Tuning a minibinder against a bacterial DUF6876 domain-containing protein

The starting design is a 79-residue minibinder: MSVIERLREEALGAMIEEIEEVSDPDENLEERVEEVVERIFSEYSGDFVVLVLYEERNGKNVAKVYLVDLERVRKILSQ

Its target is a bacterial DUF6876 domain-containing protein: MQTAHEADHMTPEDLEHNLGQFYGTEQYHRLGPMLLTDGAYYLAQQAGAFWLMDAIAAAQPLLLLHPKYGRDLAEYQFWTLTVNSDRSAELLCERDTDQPVLKALVKFTDFPLQTIKLYVEGGVILLPSEH

This is the structural model for those sequences.
Amino acid sequence: MQTAHEADHMTPEDLEHNLGQFYGTEQYHRLGPMLLTDGAYYLAQQAGAFWLMDAIAAAQPLLLLHPKYGRDLAEYQFWTLTVNSDRSAELLCERDTDQPVLKALVKFTDFPLQTIKLYVEGGVILLPSEH
Amino acid sequence: MSVIERLREEALGAMIEEIEEVSDPDENLEERVEEVVERIFSEYSGDFVVLVLYEERNGKNVAKVYLVDLERVRKILSQ
């Protein structure tokens, strides 16, 4: 199940507001081969979204060994999560605007937002506001 | 990259198994991918994600479909 909702949580609107308050990071949080910024770690905790970080990590061997784009993807990845009305979700990795390279598809999530964007730069998962 | 980090990346790669490769000479690649994904969702249970990797082969787009067990991923990542 791609869900782990923290007790005593905020509304989706409050979550979106708080995510926008991360302008950089003071430390990095390790998740296997990945590092998470403070904002990405906050997201994982507060939205019950460690599964999202796990999915991004699991995709890395395919992306980094991509025969055509592996070098570019090692430096920059653009990720968008979209939650569908039936609670299924699509996590899209693009190498640049409108240039998809990978989708990660899940059957069910209770992720509290309809969409969120993340960047991966050099193995670091970060929020756009931290870029 | 350290030897330990390289071994951890190799362990993740070993868990990602290609289930199916999809190509469509009629240019309906996404429709075919959706059919494969729906079949996987109906056939498999548990905490998994389906990865669809897009590549070019001989000037044509193909999609490689993989199944990943997120419970196993978390065990590897948590050491």

The binder's second strand pairs with a target strand, with Val50, Val52 and Tyr54 making backbone hydrogen bonds to target Leu105, Lys103 and Val101. Its second helix covers target Leu105, and its third rests against target Asp54 and Ala58. All structures and binding effects here are computed, not measured, and may be mistaken.

Each round alters the template, meaning the best design so far.

1. Q: Does R8H with Y66F improve binding, or is it a liability? A: Neither; it is predicted to be neutral. In the first helix, His8 reaches target Gly32 and Pro33, where arginine had no lasting contact. Phe66 keeps the third strand against target Leu62 without a hydroxyl. The template stays.

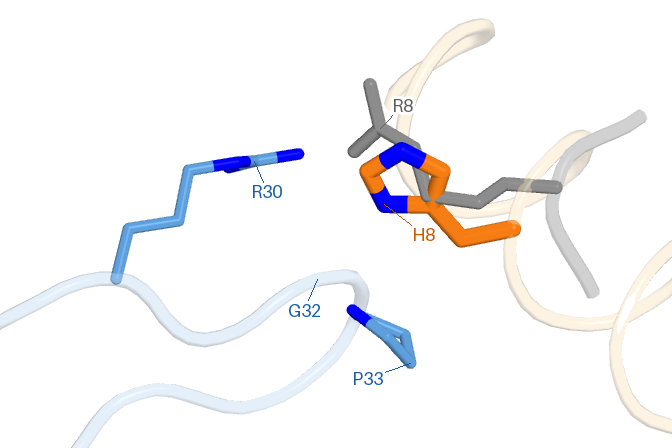
R8H near target Arg30, Gly32 and Pro33, with the old side chain gray, the new one orange and target residues blue. Each close-up shows one of several predicted models, with close polar atoms joined by dashes; the text counts only contacts that most of the models share.

2. Q: How does L12Y with V73I compare with the template? A: It outperforms it in predicted affinity. Loop residue Leu12 only grazed target Ala57, whereas Tyr12 hydrogen-bonds to the target's Ala58 backbone and lies against Pro61 and Leu62. In the third helix, Ile73 keeps valine's contacts. Fuller coverage of this largely nonpolar patch may help, though neither substitution is tested alone. Both enter the template.

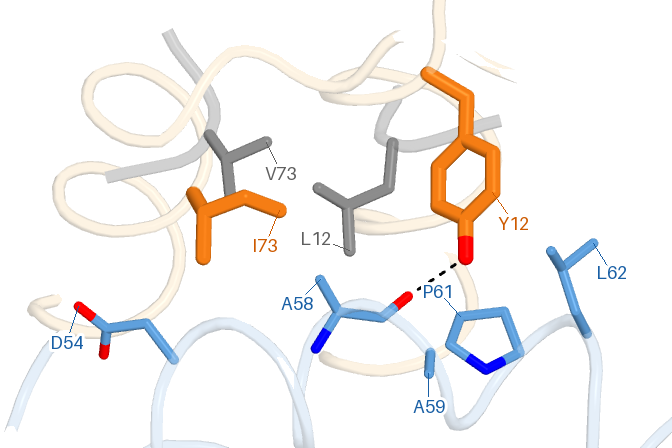
L12Y and V73I near target Asp54, Ala58, Pro61 and Leu62, with the old binder overlaid on the new pose.

3. Q: Do E55F and E71K make this a better binder? A: No, it is predicted to be no different. On the second strand, Phe55 meets target Pro67 as glutamate did, while binder Glu56 loses its salt bridge to target Lys68. Position 71 makes no lasting contact either way. Neither is kept.

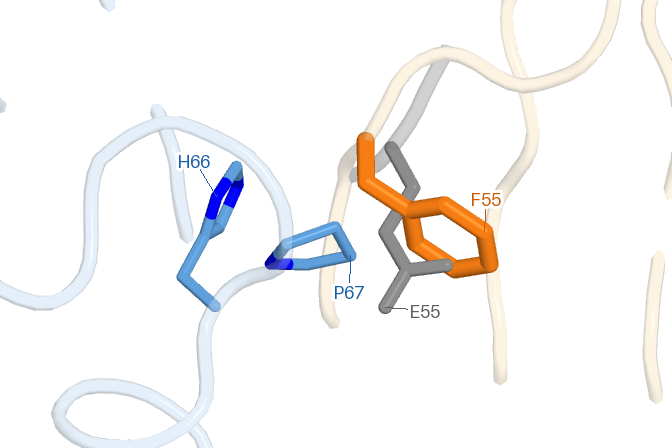
E55F beside target His66 and Pro67.

4. Q: Is V3Y with Y12M a gain or a loss? A: Seemingly a wash, as modelled. In the first helix, Tyr3 adds target Gly32 to valine's Pro33 contact. Met12 keeps target Leu62 but gives up Pro61 and the hydrogen bond, which may therefore be dispensable or compensated for. The template stands.

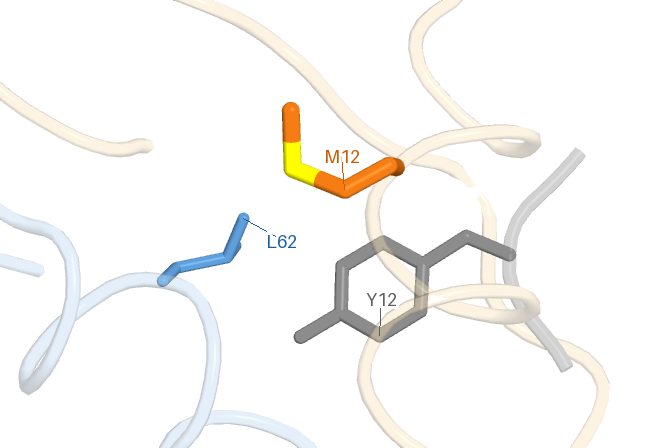
Y12M beside target Leu62, with the old binder overlaid on the new pose.

5. Q: Do R8F and I73V weaken the binder? A: No, predicted binding is about unchanged. Phe8 touches target Pro33 as well as Pro61, while the smaller Val73 keeps target Asp54 but loses Ala58. The effects may be small or may cancel, and neither substitution is kept.

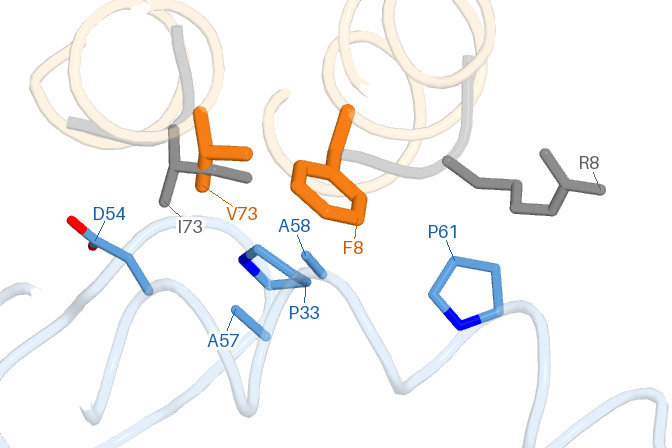
R8F and I73V near target Pro33, Asp54, Ala58 and Pro61, with the old binder overlaid on the new pose.

6. Q: Do V52A and Y54F help binding, or hinder it? A: Neither; the prediction is neutral. Both strand positions keep their hydrogen bonds, which use the backbone and so can survive a change of side chain. Phe54 still lies on target Val101 and Lys103, and adds Leu102. The template stays.

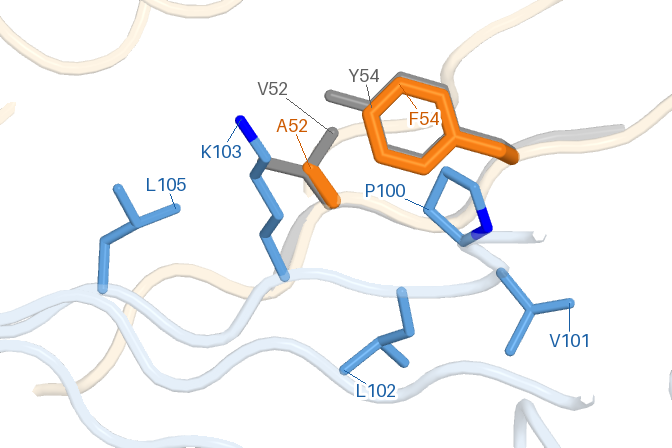
Y54F and V52A along target Val101, Leu102, Lys103 and Leu105.

7. Q: How does V3L with Y54E measure up to the template? A: Its predicted affinity falls short. Leu3 reaches beyond target Pro33 to Met34, Gln60 and Leu64, but Glu54 loses tyrosine's packing and its backbone hydrogen bonds to target His66 and Val101. Since phenylalanine preserved these, the ring probably steadies the strand pairing. Both are dropped.

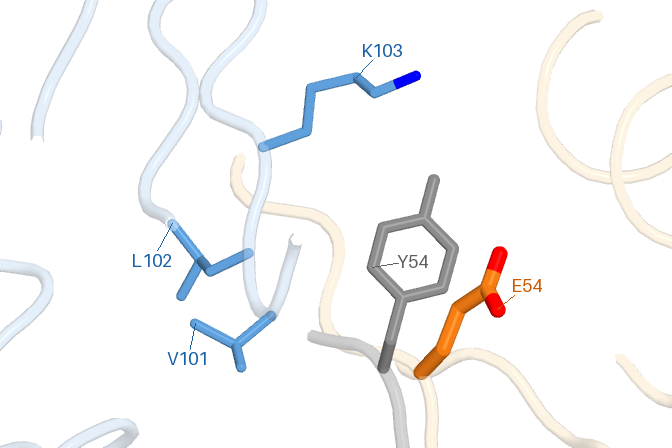
Y54E beside target Val101, Leu102 and Lys103.

8. Q: Do V3P and E30D make a better binder? A: No, a comparable one is predicted. Pro3 only brushes target Pro33, and the shorter Asp30 in the second helix loses the salt bridge to target Lys103. Neither contact seems essential, and the template is unchanged.

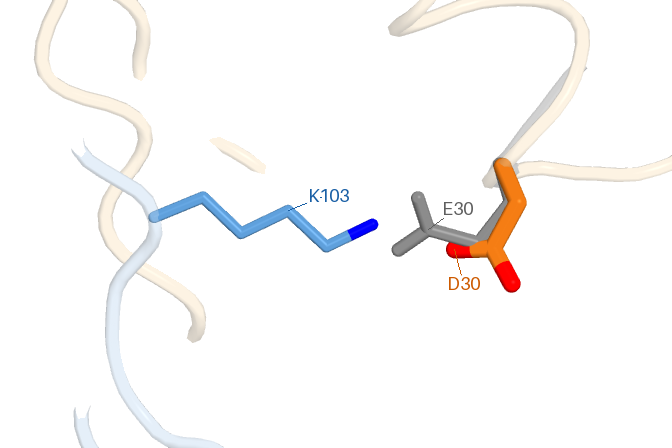
E30D beside target Lys103.

9. Q: Would you call E34R with L70M a gain or a loss? A: A gain, by prediction. In the third helix, flexible Met70 keeps leucine's contact with target Asp54 and adds Ala58, while binder Arg74 loses its salt bridge to that aspartate. Position 34 in the second helix has no lasting target contact before or after. Better packing or the charge reversal could be responsible, and both substitutions enter the template.

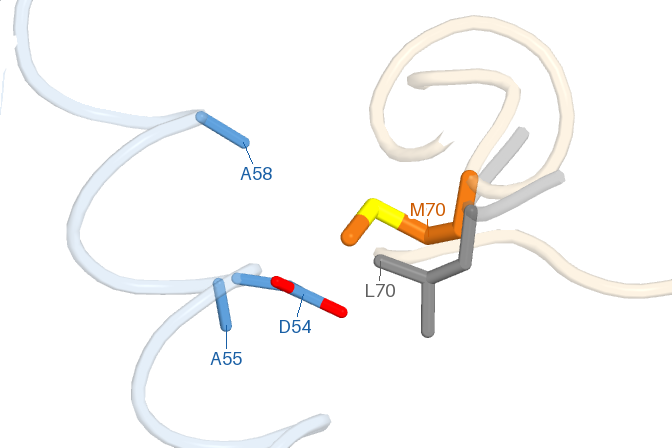
L70M near target Asp54, Ala55 and Ala58.

10. Q: Do L67V and I73V make binding weaker? A: No, it is expected to stay level. Position 67 on the third strand remains off the interface, and Val73 reaches target Ala58 as isoleucine does, so the extra carbon appears unnecessary here. Neither is kept.

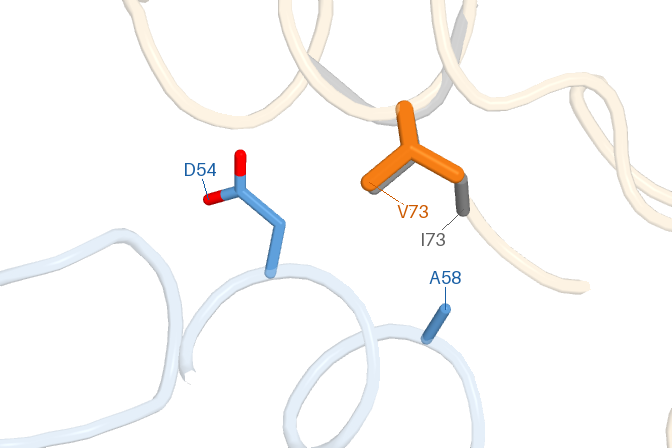
I73V near target Asp54 and Ala58.

11. Q: Is E55F with I73V an improvement or a liability? A: Neither, as modelled. Phe55 and Val73 keep their respective target partners, Pro67 and Ala58. Binder Glu56 again loses its salt bridge, and Met70 slips off target Ala58 without evident cost, so that contact does not readily explain round 9. The template stands.

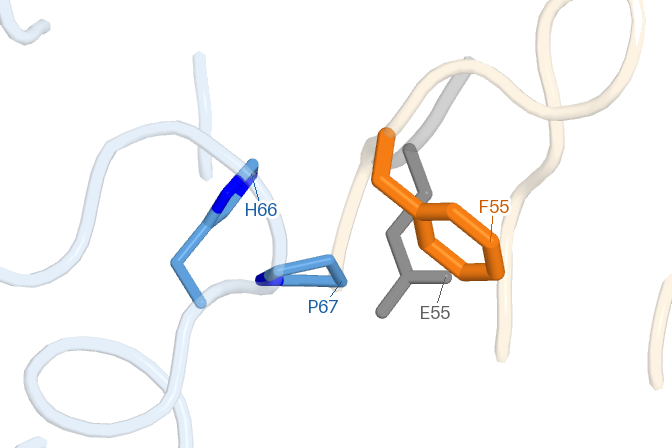
E55F next to target His66 and Pro67.

12. Q: How does E71K with I73V compare with the template? A: It matches it closely in predicted affinity. Lys71, like glutamate, finds no steady partner, which may be why its charge matters little. Val73 holds target Ala58 while binder Met70 lets go of it. Neither is adopted.

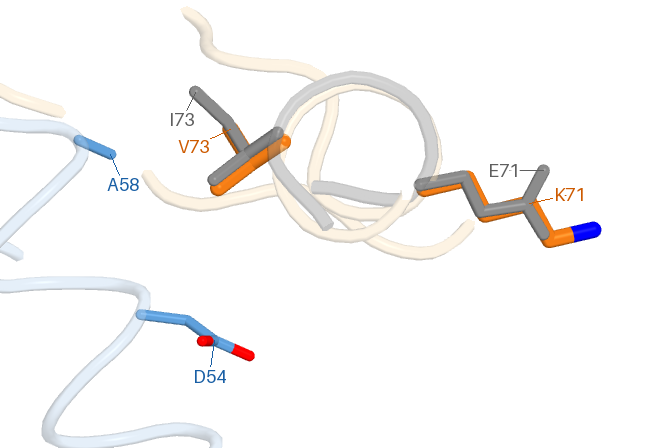
I73V and E71K with target Asp54 and Ala58.

13. Q: Do L7I and E55F make this binder better? A: No, it is computed to be much the same. In the first helix, Ile7 settles against target Pro33, Ala58 and Pro61, where leucine made only glancing contact. Phe55 stays on target Pro67, but binder Glu56 loses its salt bridge. New contacts need not bring a net gain, and the template stays.

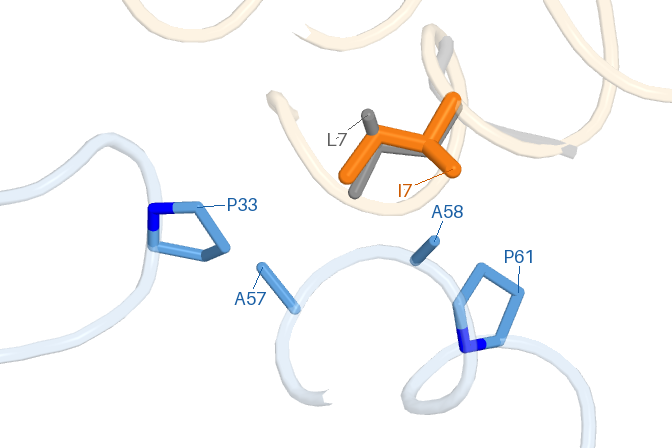
L7I among target Pro33, Ala57, Ala58 and Pro61.

14. Q: Is I4L with Y12L a gain or a loss? A: Seemingly neither, in the prediction. Leu4 keeps the first helix on target Pro33 and Pro61 but loses Leu64. Leu12 gives up tyrosine's hydrogen bond and most of its packing. New contacts, including binder Arg8 with target Leu65 and binder Ala11 with target Leu62, may compensate. Neither is kept.

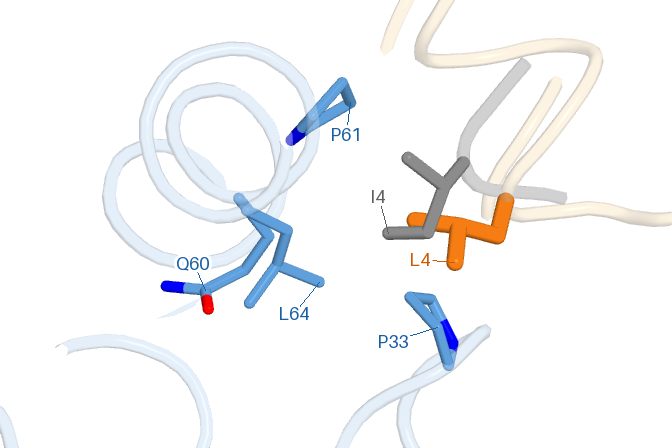
I4L near target Pro33, Gln60, Pro61 and Leu64.

15. Q: Do L7V and R8T make this a weaker binder? A: Yes, it is predicted to be weaker. Val7 and Thr8 merely skim target Pro61, which arginine lay against, and binder Tyr12 loses that proline too. Both new residues are short and branched near the backbone, so they may lack reach or suit the helix poorly. Both are dropped.

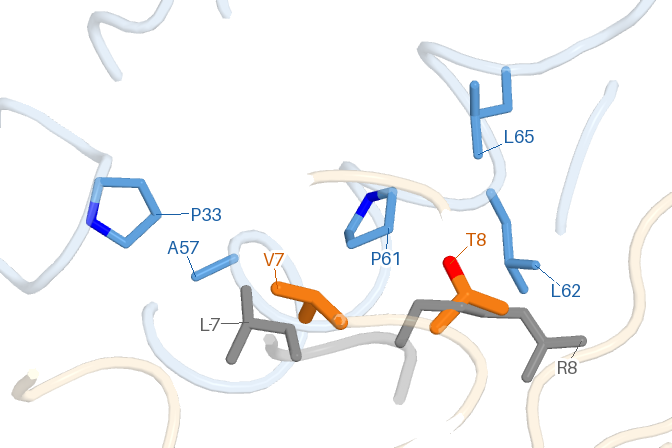
L7V and R8T near target Pro33, Ala57, Pro61, Leu62 and Leu65.

16. Q: Does V37W with V52W improve binding, or is it a liability? A: It is a predicted liability. Trp37 in the second helix still touches target Leu105, and Trp52 adds packing to its backbone bond with target Lys103. However, binder Phe41 loses its contacts with target Leu105 and Val106 and its hydrogen bond to Lys107. One or both bulky rings may push it away. The template stands.

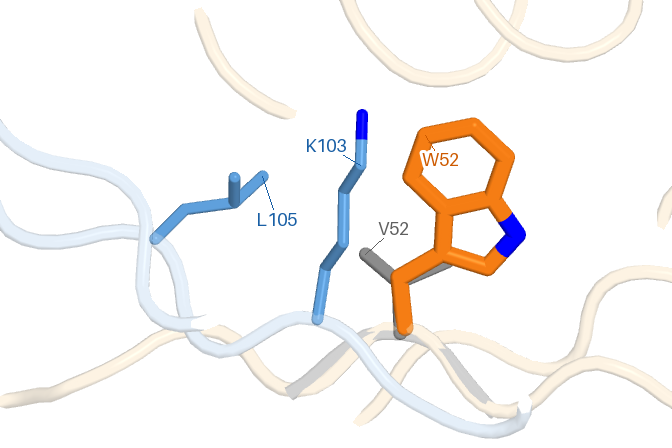
V52W beside target Lys103 and Leu105.

17. Q: How does R8K with I73F fare against the template? A: It falls short in predicted affinity. Lys8 adds target Leu62 to Pro61, and Phe73 adds target Ala57 to Ala58. Yet binder Val3 and Ile4 leave target Pro33, and binder Leu77 leaves target Leu31. The ring may be too large where valine and isoleucine fit, though lysine could share the blame. Neither is kept.

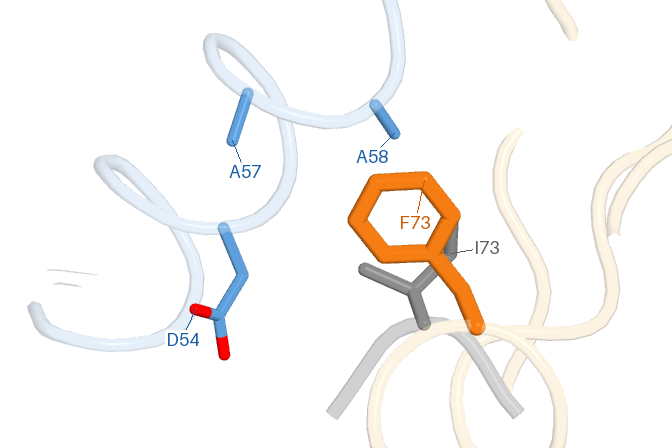
I73F near target Asp54, Ala57 and Ala58.

The best design carries L12Y, E34R, L70M and V73I, and is predicted to bind far better than the start, with a confidently modelled interface: MSVIERLREEAYGAMIEEIEEVSDPDENLEERVREVVERIFSEYSGDFVVLVLYEERNGKNVAKVYLVDMERIRKILSQ

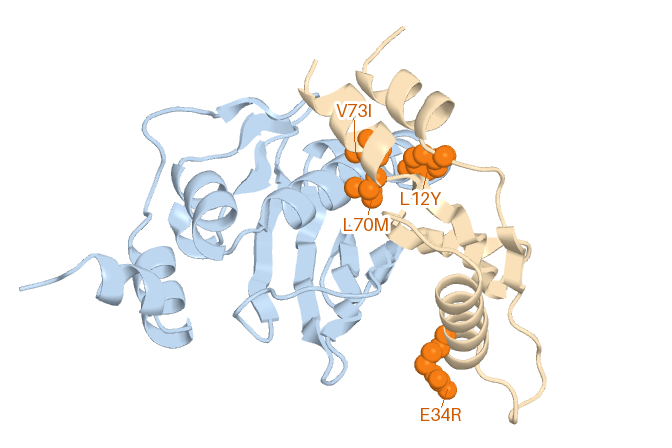
The final complex, with the target pale blue, the binder pale orange and side chains that differ from the start as orange spheres.

The predictions favor a binder strand paired with target Val101, Lys103 and Leu105, with an aromatic ring at binder position 54, compact residues at 37 and 52, and Phe41 seated alongside. Over target Pro33, Pro61 and Leu62, they favor leucine or isoleucine at binder positions 4 and 7 and a sizeable residue at 8, such as arginine, histidine or phenylalanine. Tyr12 suits this patch but appears replaceable. Against target Asp54 and Ala58, they favor binder Met70, tested only with Arg34, and isoleucine or valine at 73.

Individual salt bridges seem to matter less than strand pairing and close nonpolar packing. Although each was tried within a pair of substitutions, the changes to avoid appear to be glutamate at binder position 54, shortening 7 and 8 together, tryptophans at 37 and 52, and phenylalanine at 73.